Engineer: The target is RNA polymerase subunit sigma-24 from Marinilabiliales, possibly a single domain of it: MLDTFQNIYKENYQTVYRVAQKLIRDEDTVADIIQEVFIYLHEKMEEGKVIQYPKSWLYRATYNKSIDYLKNKNRFQTIDTFEDCLEDENVLDESDLHKEIQCALSKLKAEEKFLVILYSEGLSYKELAEVTGIKFSSIGKTLSRALQKVQLELKNKHYELY

The starting nanobody, numbered sequentially along its chain, is: QVQLQESGGGLVQPGGSLRLSCAASGRISSSNFWSWFRQAPGKEREFVAVAFRRRGRAFYADSVQGRFTVSRDDAKNTVYLQMNSLKPEDTAVYYCAIVVFYRGQPPKEYWGQGTQVTVSS

Structure prediction before any mutation:
């Protein structure tokens, strides 16, 4: 039995939020992206489209909306997302690790970042291939390379502190 | 802290109408969306409607499509549910909810205490 819009919405909006939050720092924009994703879903279902894999579809829509935001931001203003990663903070404890991970993710190409984020959400290699368009046979290699980049960034910070 | 208070419930005959209201107290960011849910005795809470601020869009459960209308008044921090052509199967406790987005925090979800709607001869 295929899911209804309301079931897809209530079961997935938190997940869409987590993905968008990892891609976009501005929470007002994240809120807009979540709403646009579900508006887009509803429009496709009203057109009679059958959404066979709703979670994968939502991840792809979330990515596309987030990338569109980032491209528009770059066109209107000088944007240094790298500088956002280097902001001074008074945060001292476990939230520093979260920021370090977000900063390491920011060093990845957008596609690599998206793949790592989706993997961390528990997607299978098949789901990753469907969402990203990467060949199933290449998912393991691509993911491994992206994770190694993240690990290297985290280790470099630790070595510098010691 | 946000608190929600529903009102407008009651007893109505089949085919009748009710208008529910839900007002939020406390500070809320403009980045929010409202939902209505309902729970009949012995059943799981089910989605009724969502009202997005973005593009003024609203969506409904199939069981209420065409009979219910959700609207929002952002100046009053209030959401409404106009319920027309009511049926006995609409009998439930109706809850409003709001999801509010805050800078640097996960979104927060707030629920009202519910208002009883009874559709009966």
């Amino acid at each position: 039995m295929l899911d209804t819009f309301q079931n897809i919405y209530k079961e997935n909006y938190q997940t869409v939020y987590r993905v968008a939050q990892k891609l976009i720092r501005d929470e007002d924009t994240v809120a807009d992206i979540i709403q646009e994703v579900f508006i887009y879903l509803h429009e496709k279902m009203e057109e009679g489209k059958v959404i066979q894999y709703p979670k994968s579809w939502l991840y792809r829509a979330t990515y596309n909306k987030s990338i569109d935001y980032l491209k528009n931001k770059n066109r209107f203003q000088t944007i240094d997302t790298f500088e956002d990663c280097l902001e001074d903070e008074n945060v001292l404890d476990e939230s520093d690790l979260h920021k370090e991970i977000q900063c390491a993710l920011s060093k990845l190409k957008a596609e690599e970042k998206f793949l790592v984020i989706l993997y961390s959400e528990g997607l299978s290699y098949k789901e990753l291939a469907e969402v990203t368009g990467i060949k199933f046979s290449s998912i393991g290699k691509t993911l491994s390379r992206a994770l190694q980049k993240v690990q290297l960034e985290l280790k470099n910070k630790h070595y510098e502190l010691y | 802290q946000v608190q929600l208070q529903e009102s407008g419930g009651g007893l109505v005959q089949p085919g009748g109408s009710l208008r529910l209201s839900c007002a939020a107290s406390g500070r809320i960011s403009s980045s929010n969306f409202w939902s209505w849910f309902r729970q009949a005795p012995g059943k799981e809470r089910e989605f009724v409607a969502v009202a997005f601020r973005r593009r003024g869009r609203a969506f409904y459960a199939d069981s209420v499509q065409g009979r219910f209308t959700v609207s929002r008044d952002d100046a009053k921090n209030t959401v409404y549910l106009q319920m027309n052509s009511l049926k006995p199967e609409d009998t439930a406790v109706y809850y409003c909810a709001i999801v509010v987005f805050y800078r640097g925090q996960p979104p927060k979800e707030y629920w009202g205490q519910g208002t009883q709607v009874t559709v009966s001869s």

Analyst: Every structure and outcome here is computed, with no experimental check.

Engineer: What happens with p.Ser31Tyr in the binder's CDR1 and p.Arg53Ile in CDR2?

Analyst: The starting design has no reliable pose, so neither residue has known partners. The variant is a poorer predicted binder. It also fails to settle on the target, leaving no contacts to explain why.

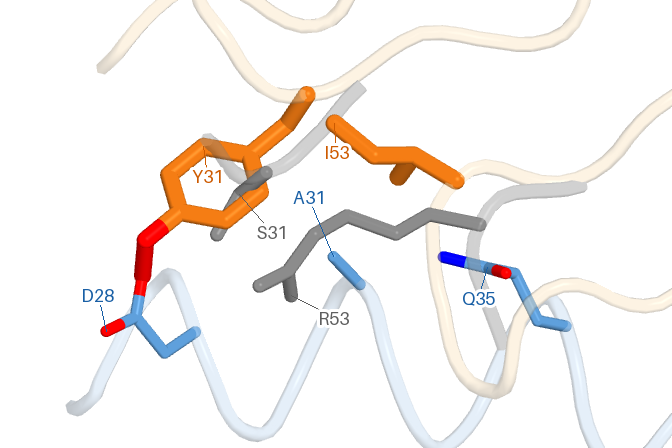
Binder mutations p.Ser31Tyr and p.Arg53Ile with target Asp28, Ala31 and Gln35; old side chains are gray, new ones orange and target residues blue. Here and below, any dashes link polar atoms that lie close in one sampled model; the text goes by what most predictions agree on, which may be fewer bonds.

Engineer: And p.Tyr102Arg, in CDR3 of that same unplaced design?

Analyst: Computed binding goes up sharply, and this becomes the parent. A credible pose appears, with Arg102's backbone hydrogen-bonding to target Tyr17. A positive charge may suit the acidic surface nearby, though a backbone bond doesn't explain the preference for arginine.

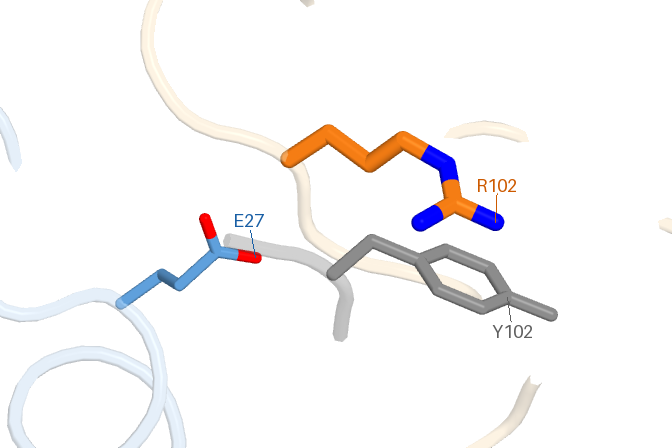
Mutation p.Tyr102Arg with target Glu27.

Engineer: What about p.Gln105Arg with p.Glu109Phe? Gln105 grazes target Tyr17, and Glu109 hydrogen-bonds to target Tyr13.

Analyst: The pair is predicted to be damaging. Arg105 remains peripheral, while Phe109 only brushes Tyr13. Losing the hydrogen bond may contribute, as may binder Pro107 leaving Tyr17.

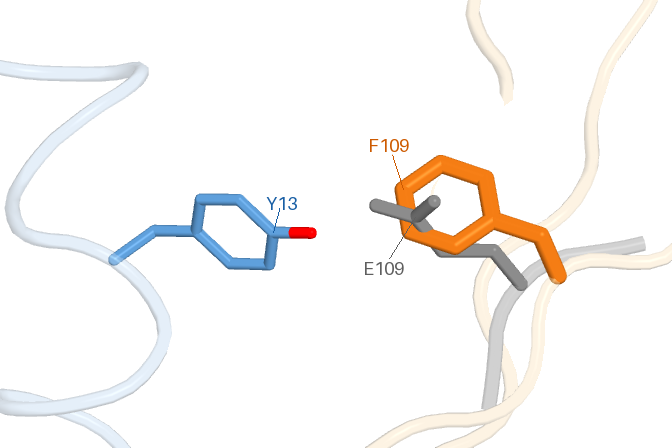
Mutation p.Glu109Phe with target Tyr13.

Engineer: Binder Ser29 lightly touches target Asp28. How does p.Ser29Lys fare?

Analyst: It is far less likely to bind, by the model. Despite the neighboring acid, lysine finds no lasting partner. Binder Phe33 and Phe52 lose their packing on target Tyr9 and Phe38, respectively, suggesting a disturbance that spreads beyond CDR1.

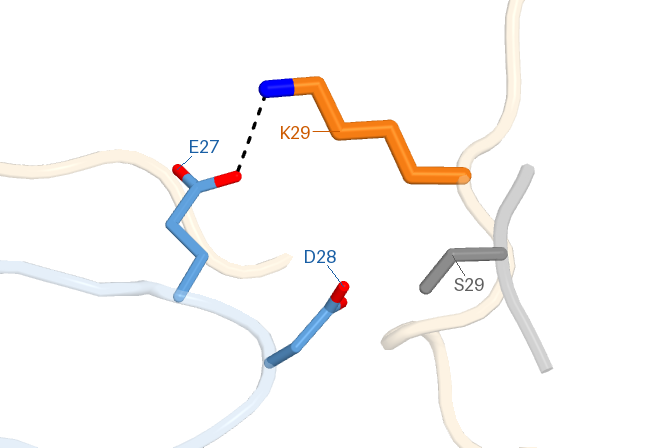
Mutation p.Ser29Lys with target Glu27 and Asp28.

Engineer: Suppose p.Ser29Asn comes with p.Arg57Met? Arg57 rests against target Ile39 and hydrogen-bonds to His42.

Analyst: Computed binding drops steeply, and the pose becomes uncertain. Methionine cannot reproduce arginine's hydrogen bonding, but Ser29 may also matter to the loop's shape, so either mutation could be responsible.

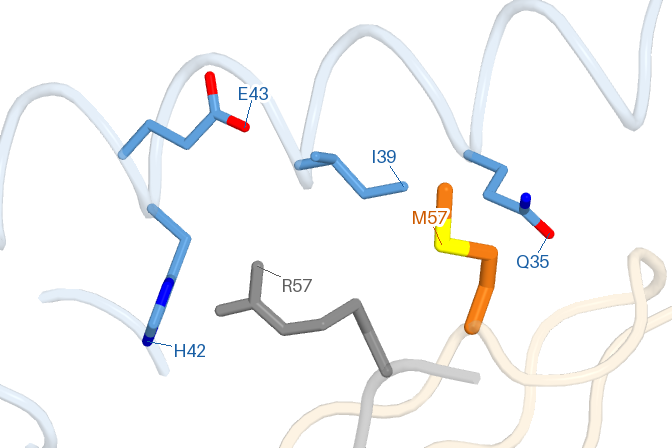
Mutation p.Arg57Met with target Gln35, Ile39, His42 and Glu43.

Engineer: Consider p.Phe52Met with p.Arg103Ala. Phe52 packs against target Tyr9, Gln35, Phe38 and Ile39. Arg103 hydrogen-bonds to the target backbone at Ile24 and Arg25, and through its own backbone to Glu27.

Analyst: This is a much poorer predicted binder, with no dependable pose. Removing an aromatic anchor and a long polar side chain together probably loosens both CDR2 and CDR3.

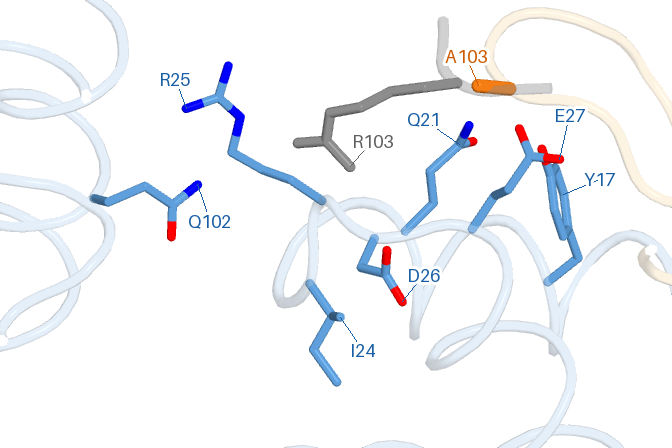
Mutation p.Arg103Ala with target Ile24, Arg25, Asp26 and Glu27.

Engineer: How about p.Phe33Val and p.Arg54Val? Phe33 sits against target Tyr9, Ile34 and Gln35. Arg54 lies on target Asp32 and Gln35 and forms a salt bridge with Glu36.

Analyst: Together they are predicted to be advantageous and give the new parent. Val33 packs only on Gln35. Val54 retains a backbone bond to Gln35 and nestles against Asp32, Gln35, Glu36 and Ile39. Binder Ser31 now bonds to Gln35 through its side chain. Compact residues may seat this helix more snugly, though neither valine can be credited alone.

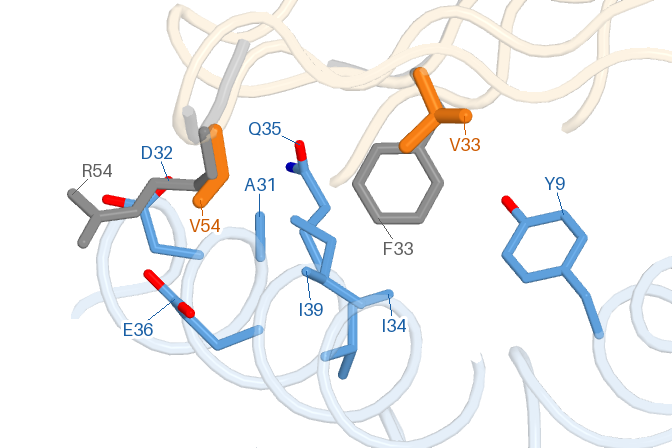
Mutations p.Arg54Val and p.Phe33Val with target Tyr9, Asp32, Gln35, Glu36 and Ile39.

Engineer: What does p.Phe52Met do by itself, with Phe52's contacts as before?

Analyst: It is inferior by the score. Methionine holds on to target Gln35 and Ile39 but loses Tyr9 and Phe38. That aromatic patch seems to prefer a broad ring to a flexible chain.

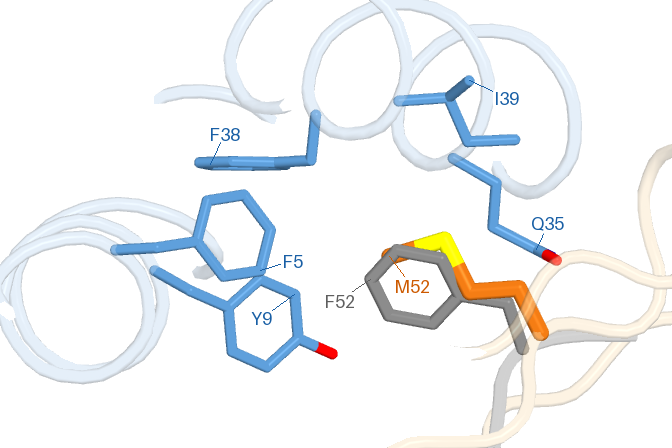
Mutation p.Phe52Met with target Tyr9, Gln35, Phe38 and Ile39.

Engineer: And p.Ser31Val with p.Arg55Lys? Ser31 hydrogen-bonds to target Asp32 and Gln35, while Arg55 makes salt bridges with target Glu36 and Glu43.

Analyst: Computed binding is essentially unchanged, so the parent stays. Neither replacement keeps a stable contact. Binder Asn32 picks up a hydrogen bond to Gln35, and binder Phe101 reaches target Tyr13, which may compensate.

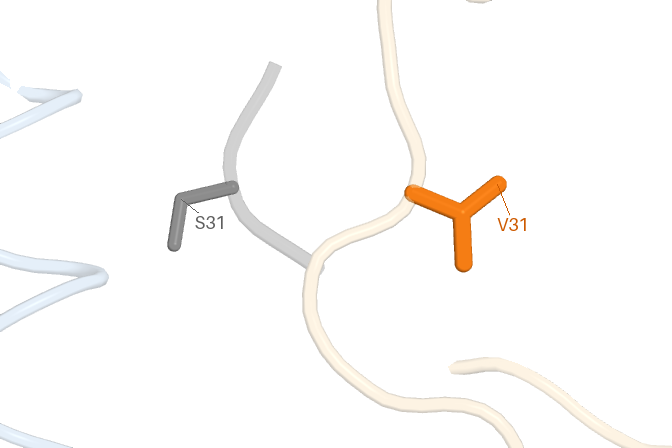
Mutation p.Ser31Val, with the old binder laid onto the new pose and no target residue close enough to draw.

Engineer: What of p.Arg55Met with p.Glu109Trp? Arg55 has its salt bridges, and in this parent Glu109 pairs with target Lys10.

Analyst: The combination is predicted to be severely damaging. Met55 leans on target Ile39, and Trp109 just skims target Gln14. Charge pairing disappears at both positions, apparently with too little packing in return.

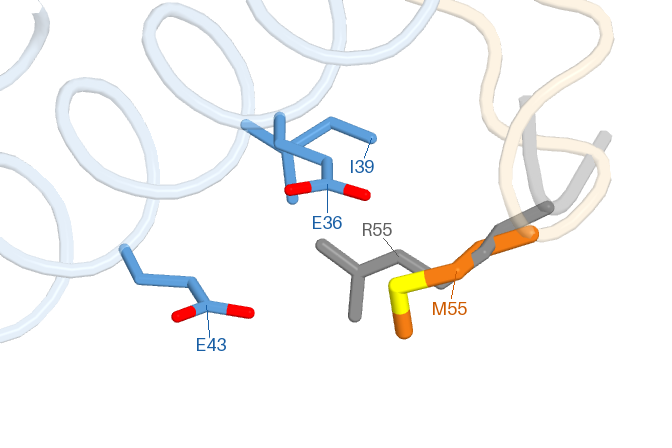
Mutation p.Arg55Met with target Glu36, Ile39 and Glu43.

Engineer: Does p.Arg55Tyr alone, at that same salt-bridging position, make a difference?

Analyst: It is predicted to be tolerated, without displacing the parent. The ring lies against target Glu36. Arg55's salt bridges therefore look dispensable, perhaps because exposed charge pairs gain little over contact with water.

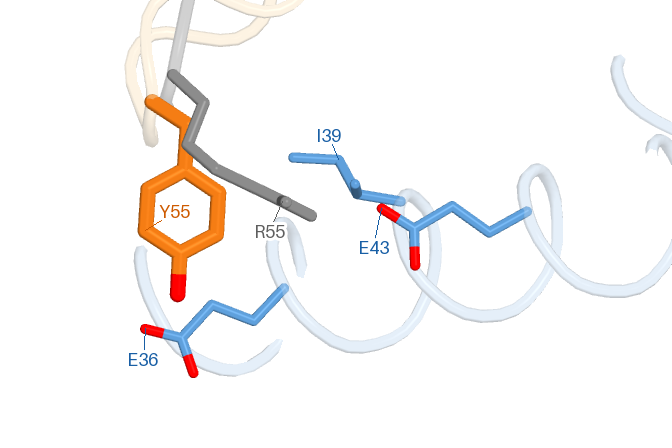
Mutation p.Arg55Tyr with target Glu36, Ile39 and Glu43.

Engineer: And removing both charged side chains with p.Arg55Gly and p.Glu109Ala?

Analyst: Computed binding goes down. Neither small residue stays in touch with the target, and binder Val54 slips off Glu36. Since position 55 accepts tyrosine, suspicion falls on losing Glu109, although glycine could also slacken CDR2.

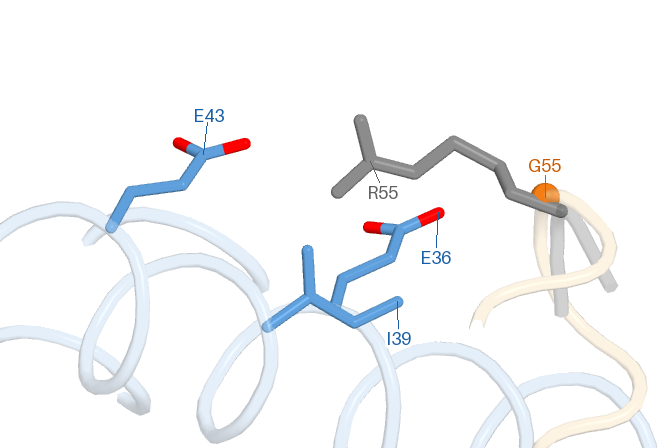
Mutation p.Arg55Gly with target Glu36, Ile39 and Glu43.

Engineer: Binder Gln105 sits at the fringe of target Tyr17 and Gln21. What about p.Gln105Glu?

Analyst: The variant is about level by the score and is not kept. Glutamate makes the same glancing contacts, so the added charge probably remains in solvent.

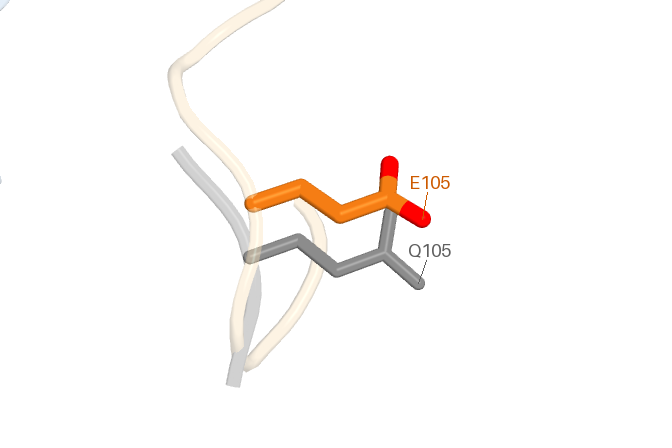
Mutation p.Gln105Glu, with no target residue close enough to draw.

Engineer: How does p.Gln105Arg fare alongside p.Ser30Arg? Ser30 only grazes target Asp28.

Analyst: This variant is more likely to bind, by the model, and becomes the parent. Arg30 packs on Asp28 and hydrogen-bonds to it through the backbone, and binder Ser31 packs there too. Arg105 stays at the fringe. The contacts point toward CDR1, but extra positive charge from either mutation might suit this acidic target.

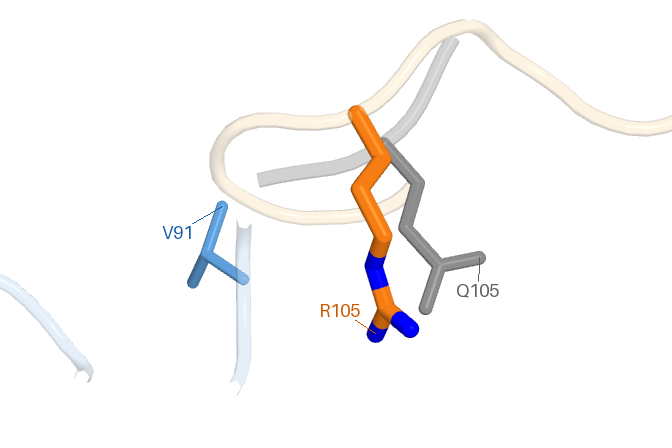
Mutation p.Gln105Arg with target Val91.

Engineer: What about p.Phe59Arg with p.Arg102Lys? Phe59 covers target Leu2, Phe5 and His42, and Arg102's backbone bonds to target Tyr17 and Gln21.

Analyst: It is far inferior by the score and has no trustworthy pose. A charge probably fits poorly against that largely hydrophobic patch. Lysine could in principle keep the backbone bonds, but position 102 has already proved sensitive, so it cannot be cleared.

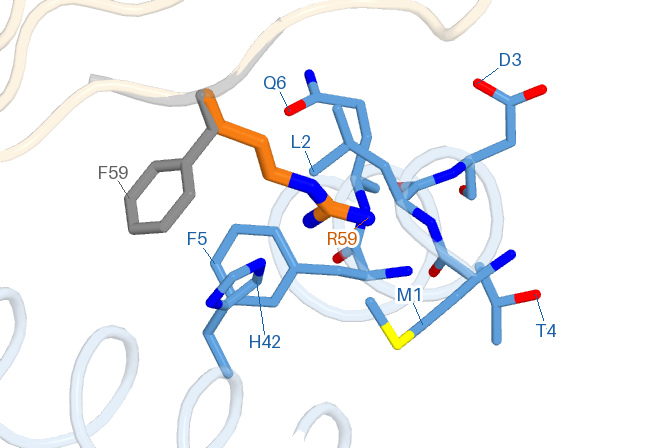
Mutation p.Phe59Arg, laid onto the parent's pose, with target Leu2, Phe5 and His42.

Engineer: And p.Phe101Leu with p.Gly104Tyr? Phe101 packs against target Tyr17, Ala31 and Ile34, while Gly104 brushes target Gln21 and Val91.

Analyst: The result is a poorer predicted binder, and the pose shifts. Leu101 keeps Tyr17 and Ala31 but trades Ile34 for Glu27 and Val30. Tyr104 reaches target Lys99 and Gln102. Binder Arg30 and Ser31 lose their backbone bonds to Asp28, so the reshaped CDR3 may pull CDR1 out of position.

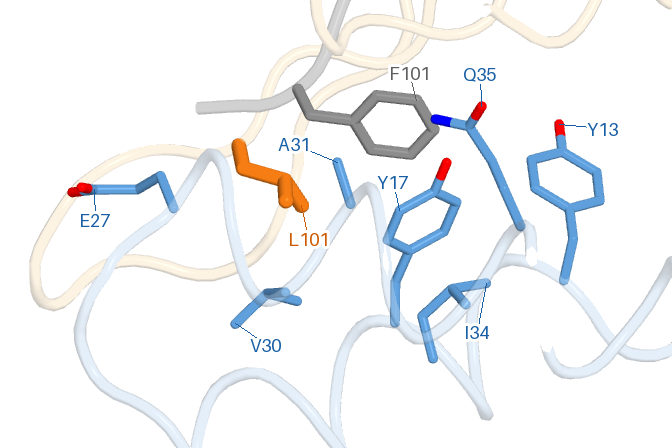
Mutation p.Phe101Leu with target Tyr17, Glu27, Val30, Ala31 and Ile34.

Engineer: Which design comes out best overall?

Analyst: The one carrying p.Ser30Arg, p.Phe33Val, p.Arg54Val, p.Tyr102Arg and p.Gln105Arg. It has a confidently modelled interface and is a far better predicted binder than the start: QVQLQESGGGLVQPGGSLRLSCAASGRISRSNVWSWFRQAPGKEREFVAVAFRVRGRAFYADSVQGRFTVSRDDAKNTVYLQMNSLKPEDTAVYYCAIVVFRRGRPPKEYWGQGTQVTVSS

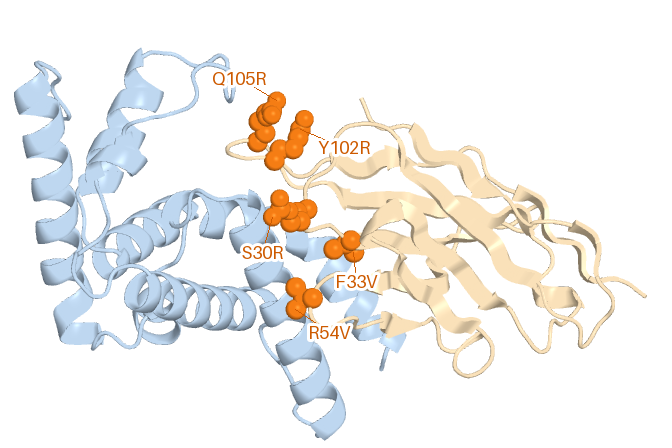
The final complex, with the target pale blue, the binder pale orange and side chains that differ from the start as orange spheres.

Engineer: What does this target want from a binder?

Analyst: The predictions favor aromatic rings on its hydrophobic patches: binder Phe52 against Tyr9, Phe38 and Ile39, Phe59 against Leu2, Phe5 and His42, and Phe101 against Tyr17, Ala31 and Ile34. Of these, only Phe52 has the support of a single mutation. Around target Gln35, they favor compact valines at binder positions 33 and 54 together.

Along the acidic stretch, they favor arginines. Binder Arg102 brings the clearest gain, Arg103 forms salt bridges with target Asp26 and Glu27, and Arg30 rests on Asp28. Binder positions 55 and 105 are more forgiving.

The predictions argue against methionine at binder position 52 and lysine at 29, even with an acid nearby. Replacing Glu109, Arg57 or Arg103, or adding bulk at Gly104, also looks risky, though that evidence comes only from paired mutations.